Target, an SRPBCC family protein from Actinomycetes: MFASITPTANEIAATRNGDYIVARADVVMDRAFTVDATPVEVWPWLTQLGKGRAGWYLPRSVERFVPRSRRAIRHVEPQFQELAMGDVIPDYGGPHETFTVASVDAPHSLVYRSHRGRTAVSWSITSTEDADGTRIHLRLRLGPVRHTIIARTAGDLVDALTIAGMAAGLRERV

Starting minibinder, 69 residues: SLAERFRLDALLLANLLFMIVVFDTGDMLGEDPSPATRRRAARYARRMLREFRRAYGRIAREYERLARQ

A model of the two together, with the target as the first chain:
């Protein structure tokens, strides 16, 4: 079902910026996909992604059934392009849930950090140019997690669907 | 196949609805919500689930139409 967002073994094994943020991750989710565009062309779409910003990308086949006010934008929005370390971005899940930008190395690396109670969270996005365009690798690391079986099953499915939709939506946009 | 495309689209829609409902109710509830706020969040969640059911029905009908062509 999710072959188009499956990371390679090398990508799973790779060290990524921000891995230190969650030293002992009980849950690691790796996803990766390729977009037929350069890292510089893709980067604006990555920096604007998220709640209260561009929204979360979805393909037209699904998006047309979503209320217009909840659809992600289909253009690059200049006001969302100045992402810097220390910036606080609203996270889905509550008024006090936020992601903090832990590092930015445009157009190749973006790292967010957060916490949910005692659980530390890191989310890294790495873009590298290859023969087929830009390879985007996303790594979510969480620890400690009380219910690891639920997180590794239901949580992994939610992550896979979330990234599958975003990958398809991003491809339509770039 | 057409059936696989339908299943994927339905799952993407369901995942989106789940994310919207969970996160919007989290925003509404905040910390230590009043009983009134909890009732408002519940009404919102029920409304969103009804909208999902209608959207799912539209996707299903579209794929049934495509299957007959």
């Amino acid at each position: 079902m999710f072959a188009s967002i499956t990371p390679t073994a090398n990508e799973i094994a790779a060290t990524r910026n921000g891995d230190y943020i969650v030293a002992r991750a009980d849950v690691v989710m790796d996803r990766a996909f390729t977009v037929d565009a350069t890292p510089v062309e893709v980067w604006p779409w990555l920096t604007q992604l998220g709640k209260g910003r561009a929204g979360w990308y979805l393909p037209r086949s699904v998006e047309r059934f979503v209320p217009r006010s909840r659809r992600a934008i289909r253009h690059v929005e200049p006001q969302f392009q100045e992402l810097a370390m220390g910036d606080v971005i609203p996270d889905y899940g509550g008024p006090h849930e936020t992601f903090t930008v832990a590092s930015v190395d445009a157009p190749h690396s973006l790292v967010y950090r957060s916490h949910r109670g005692r659980t530390a969270v890191s989310w890294s996005i790495t873009s590298t140019e290859d023969a087929d365009g830009t390879r985007i690798h996303l790594r979510l690391r969480l620890g400690p997690v009380r219910h690891t079986i639920i997180a590794r099953t239901a949580g992994d499915l939610v992550d896979a669907l979330t990234i599958a939709g975003m990958a398809a939506g991003l491809r339509e946009r770039v | 196949s057409l059936a696989e495309r339908f299943r994927l689209d339905a799952l993407l829609l369901a995942n989106l609805l789940f994310m919207i409902v969970v996160f919007d109710t989290g925003d509404m509830l905040g910390e230590d919500p009043s009983p009134a706020t909890r009732r408002r969040a519940a009404r919102y969640a029920r409304r969103m689930l009804r909208e999902f059911r209608r959207a799912y029905g539209r996707i299903a009908r579209e794929y049934e139409r495509l299957a007959r062509q």

The site has a hydrophobic side, formed by target Val62, Phe65 and Val66 together with the helix carrying Leu161 and Gly165, and a basic side at target Lys51 and Arg70, near the loop from Tyr92 to His96. Binder helix 1 spans both, offering leucines to the first and aspartates to the second, while helix 2 rests against target Phe65. All structures and binding effects here are a prediction model's presumably reasonable guesses, not measurements.

The first candidate, M19I+E31L, underperforms in silico against the starting design, which remains the parent sequence. On binder helix 1, Met19 only grazes target Val158, and Glu31 lies against target His96. The variant cannot be placed on the target with confidence, so neither change can be singled out, and these modest contacts do little to explain the loss.

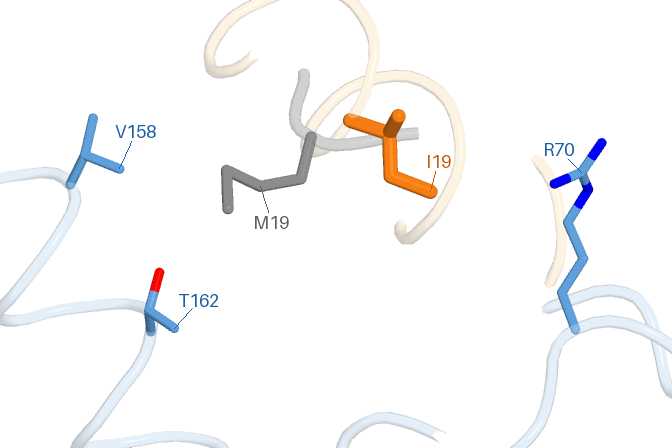
M19I laid onto the parent pose near target Arg70, Val158 and Thr162, with the old side chain gray, the new one orange and target residues blue. Each close-up shows one of several predicted models, with close polar atoms joined by dashes; the discussion ignores those that don't recur across predictions.

L12N+A55V is predicted to be strongly deleterious. Binder Leu12 sits among target Pro59, Val62, Leu161 and Gly165, whereas Ala55, on helix 2, just brushes target Phe65. No reliable pose emerges. A polar amide in that hydrophobic patch is the likelier culprit, although the valine may contribute.

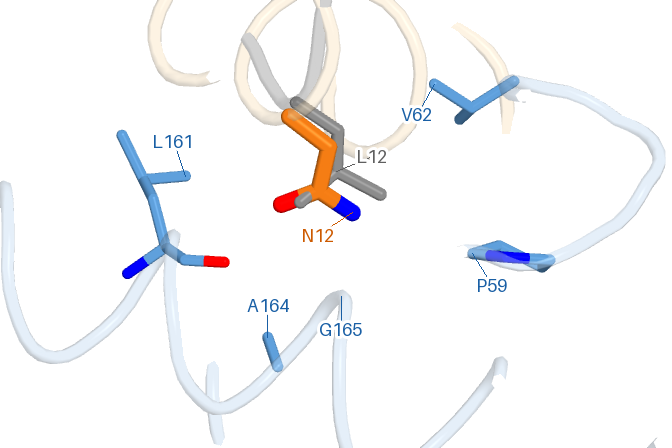
L12N with target Pro59, Val62, Leu161, Ala164 and Gly165.

With L12N+D24E, predicted binding is again greatly reduced. Binder Asp24 forms a salt bridge with target Arg70, and glutamate keeps the charge, but the pose is too uncertain to say whether the bridge survives. Two large losses sharing L12N point toward position 12, though neither isolates it.

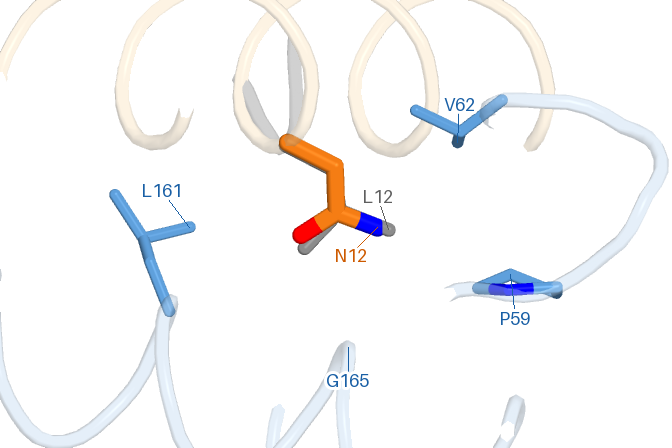
L12N with target Pro59, Val62, Leu161 and Gly165.

N15G+F23L is expected to reduce affinity. In the parent sequence, Asn15 lies against target Leu161 and hydrogen-bonds to Thr162, while binder Phe23 covers target Tyr92 and Gly93. Glycine cannot make a side-chain hydrogen bond and tends to loosen a helix, and leucine gives up the aromatic ring. Either could matter, and there is no dependable pose to decide between them.

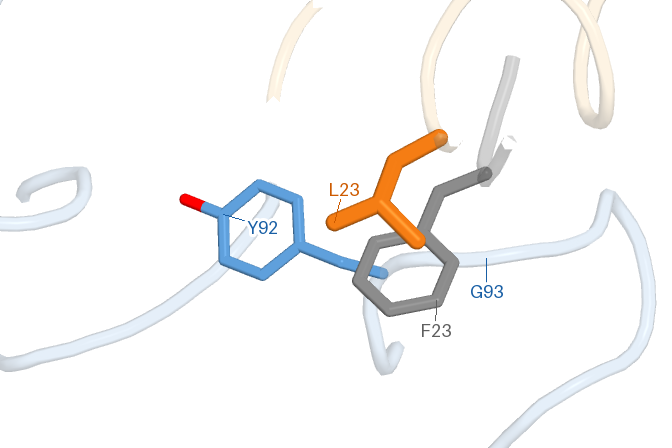
F23L beside target Tyr92 and Gly93.

F23D alone is predicted to be beneficial and joins the parent sequence. Like the phenylalanine, binder Asp23 touches target Tyr92, but it also forms a salt bridge with Lys51 and a hydrogen bond to the Gly93 backbone. This corner of the target apparently rewards a carboxylate that can engage both a lysine and a loop backbone more than it rewards nonpolar bulk.

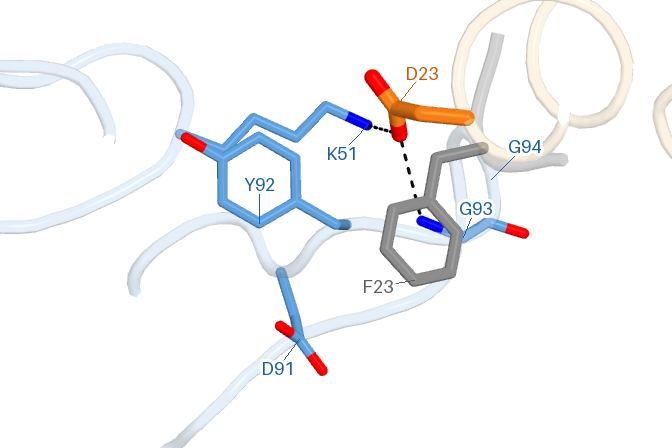
F23D with target Lys51, Tyr92, Gly93 and Gly94.

Predicted binding is reduced by R58Y, on helix 2. Arginine and tyrosine both lean on target Phe65, and binder Ala55 now meets that ring too, while binder Asp23 loses its close packing against target Lys51. That distant loss might contribute, but the local contacts do not explain the result.

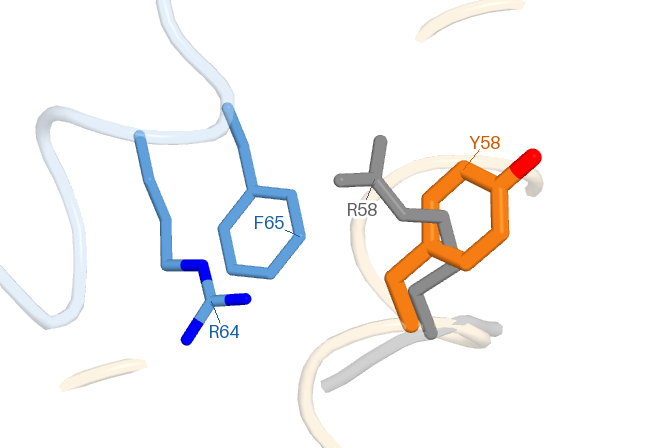
R58Y next to target Arg64 and Phe65.

D27E+I59L outperforms the parent sequence in silico by a wide margin, and both changes are carried forward. Binder Glu27 keeps the aspartate's salt bridge to target Lys51 and, being a methylene longer, also reaches target Pro95. Binder Leu59 contacts target Phe65 as the isoleucine does, and binder Glu31 comes away from target His96. Better reach into the loop and a better fit against the ring are both plausible, and the credit cannot be divided.

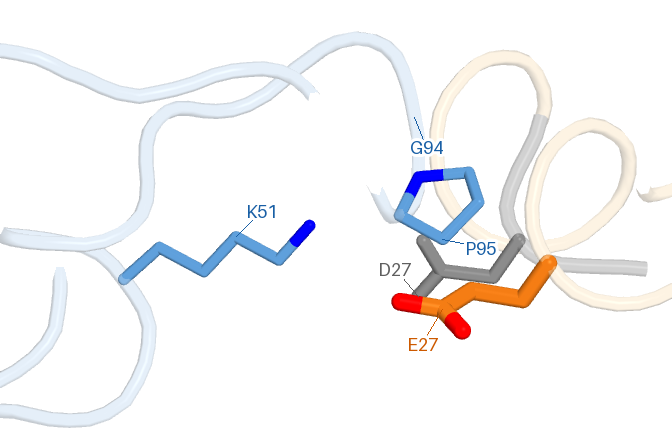
D27E with target Lys51, Gly94 and Pro95.

L17Y+A55Q is expected to enhance affinity, and the pair is kept. Binder Leu17 has no consistent partner, whereas Tyr17 hydrogen-bonds to the backbone of target Phe65 and lies against Pro67. Binder Gln55 turns alanine's glancing touch on target Phe65 into real packing. Binder Leu12, Leu13 and Ile20 also pick up target Ala164, Phe65 and Pro67, respectively. This closer fit seems to outweigh losing the contact from binder Met19 to target Tyr92 and the hydrogen bond from binder Tyr44 to target Arg70.

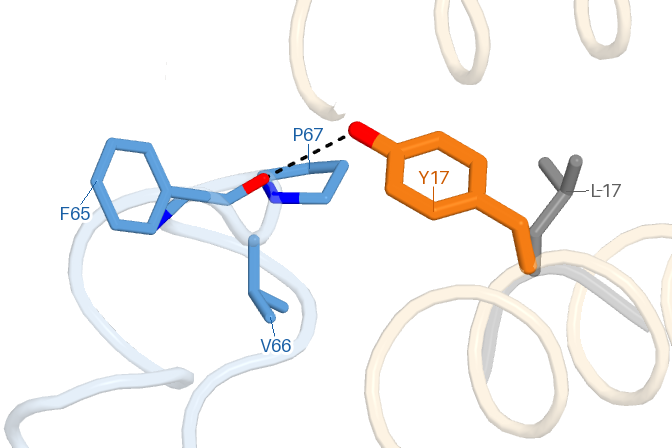
L17Y alongside target Phe65, Val66 and Pro67.

The candidate L8K+L12H is predicted to be damaging. Binder Lys8 settles against target Met1, where the leucine only skims Phe2. Binder His12 retains target Val62, Leu161 and Ala164 but loses Gly165. Nearby, binder Leu11 lets go of target Leu161, although binder Asp9 gains packing with target Ser61. As with asparagine, a more polar residue at position 12 probably suits this patch less well than leucine, with the caveat that position 8 changes too.

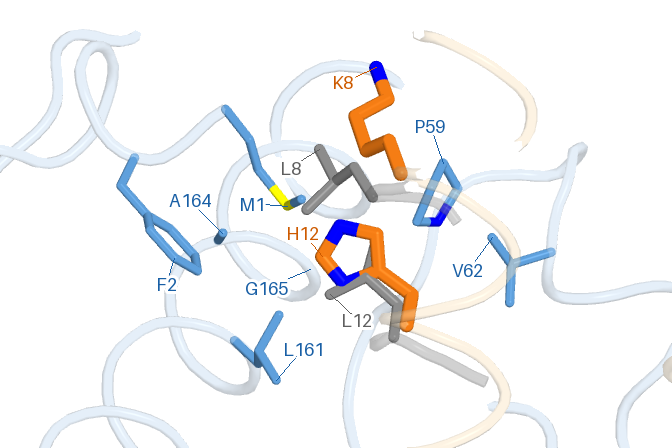
L12H and L8K with target Met1, Phe2, Val62, Leu161, Ala164 and Gly165.

Q55I is predicted to be neutral, so glutamine stays. Both side chains sit against target Phe65, but their surroundings rearrange. Binder Glu51 gains a salt bridge to target Arg70, binder Arg58 hydrogen-bonds to the target Phe65 backbone, and binder Glu62 touches that same residue. In exchange, binder Leu13 loses target Phe65, and binder Tyr17 loses its hydrogen bond and its hold on target Pro67. The gains and losses appear to cancel.

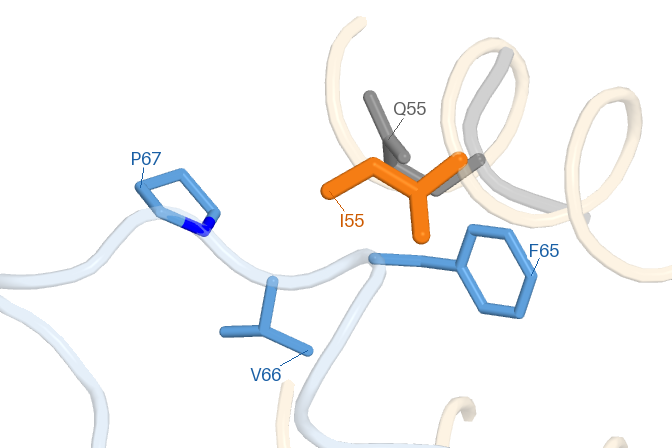
Q55I near target Phe65, Val66 and Pro67.

N15E+Y17K underperforms severely in silico. Binder Glu15 preserves the asparagine's contacts with target Leu161 and Thr162, but binder Lys17 scarcely reaches target Phe65, giving up the tyrosine's backbone hydrogen bond and its packing with Pro67. The binder shifts, and its Leu11, Leu12 and Leu13 lose target Met1, Ala164 and Val62, respectively. The missing ring is a reasonable suspect, though a new charge beside target Leu161 could also be costly.

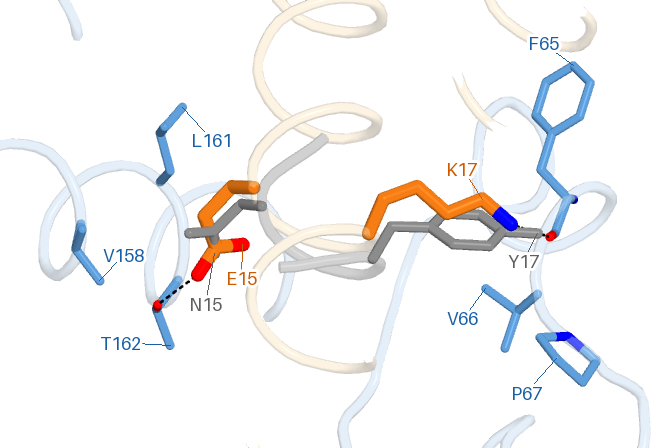
N15E and Y17K with target Phe65, Pro67, Leu161 and Thr162.

For L8D+I20N, predicted binding is essentially unchanged, and the parent sequence stands. Binder Ile20 lies against target Pro67 and Arg70; asparagine gives up the proline but stays on the arginine and hydrogen-bonds to it, apparently an even trade. Binder Asp8 and Leu12 now touch target Met1, and binder Met19 meets target Val158, while binder Leu11 loses target Leu161.

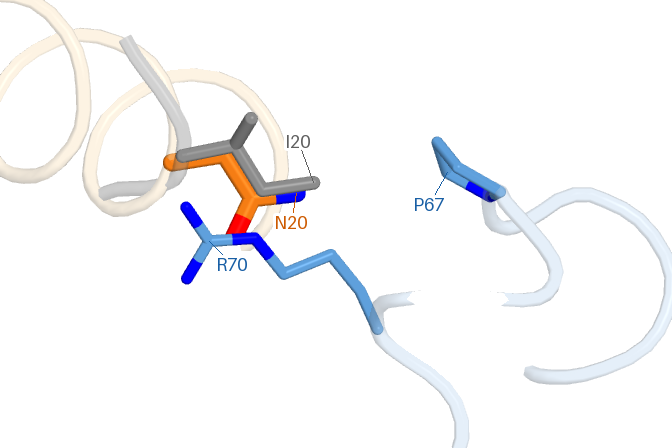
I20N beside target Pro67 and Arg70.

Y17W+I20S is predicted to be tolerated, with no clear gain, and is not adopted. Binder Trp17 keeps the tyrosine's hydrogen bond to the target Phe65 backbone and its contact with Pro67, and adds Val66. Binder Ser20 leaves target Pro67 but hydrogen-bonds to Arg70 through both side chain and backbone, and binder Asp23 also meets that arginine. This fits a preference at position 17 for an aromatic ring bearing a hydrogen-bond donor.

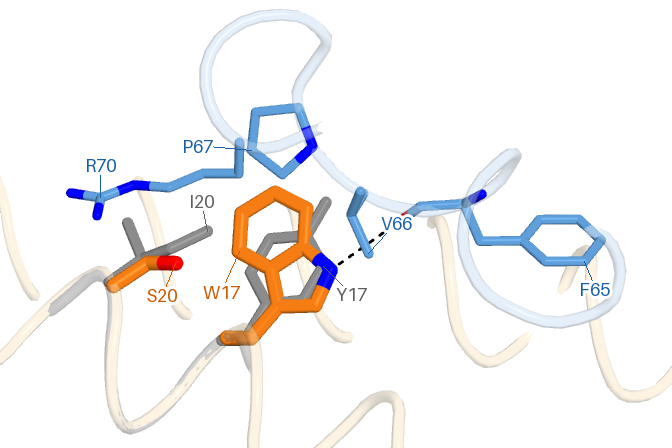
Y17W and I20S with target Phe65, Val66, Pro67 and Arg70.

Predicted binding is improved by L16A+E62V, which becomes the parent sequence. Binder Leu16 nestles against target Leu58 and Val66, which alanine hardly reaches. Binder Glu62 has a salt bridge to target Arg64, whereas the valine replacing it only brushes Arg64 and Phe65. Both positions thus give up contact, while binder Tyr17 gains target Val66. Less bulk at position 16 may let the helix seat more comfortably, but the contacts do not really account for the improvement.

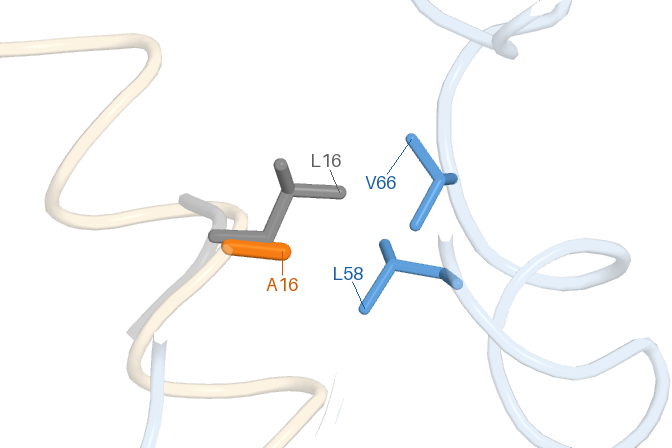
L16A facing target Leu58 and Val66.

R38V leaves predicted binding about the same and is not retained. Neither arginine nor valine at this helix 2 position makes a lasting contact with the target, which is presumably why removing the charge matters so little.

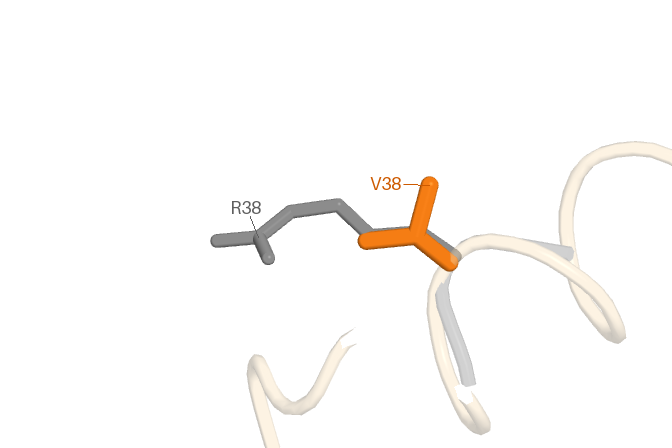
R38V, with no target residue near enough to be drawn.

The best design overall carries L16A+L17Y+F23D+D27E+A55Q+I59L+E62V. It far outperforms the starting design in silico, and its interface is modelled with confidence.

Final sequence: SLAERFRLDALLLANAYFMIVVDDTGEMLGEDPSPATRRRAARYARRMLREFRRQYGRLARVYERLARQ

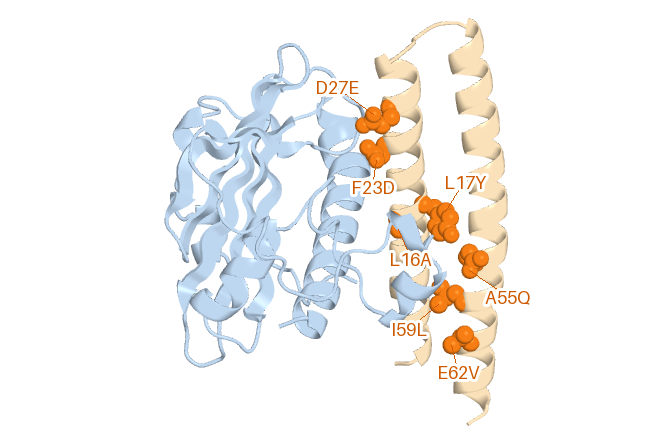
The whole final complex, with the target pale blue, the binder pale orange and side chains that differ from the start as orange spheres.

Against this target, the predictions favor a helix that is hydrophobic along one stretch and acidic along the next. Binder Leu11, Leu12 and Leu13 cover the patch around target Val62 and Leu161, flanked by hydrogen bonds from binder Asp9 and Asn15 to target Ser61 and Thr162. Binder position 17 suits tyrosine or tryptophan, which can lie on target Pro67 while bonding to the Phe65 backbone. Farther along, binder Asp23, Asp24 and Glu27 answer target Lys51 and Arg70, with aspartate at 23 the one gain traced to a single change. From helix 2, binder Gln55, Arg58 and Leu59 gather around target Phe65.

There appears to be latitude at binder positions 20, 38 and 55, and neither a large side chain at 16 nor a salt bridge from 62 seems necessary. The predictions argue against polar replacements for binder Leu12 and against tyrosine at 58. Less certainly, since each appears in only one paired change, they also discourage lysine at 17 and glycine or glutamate at 15.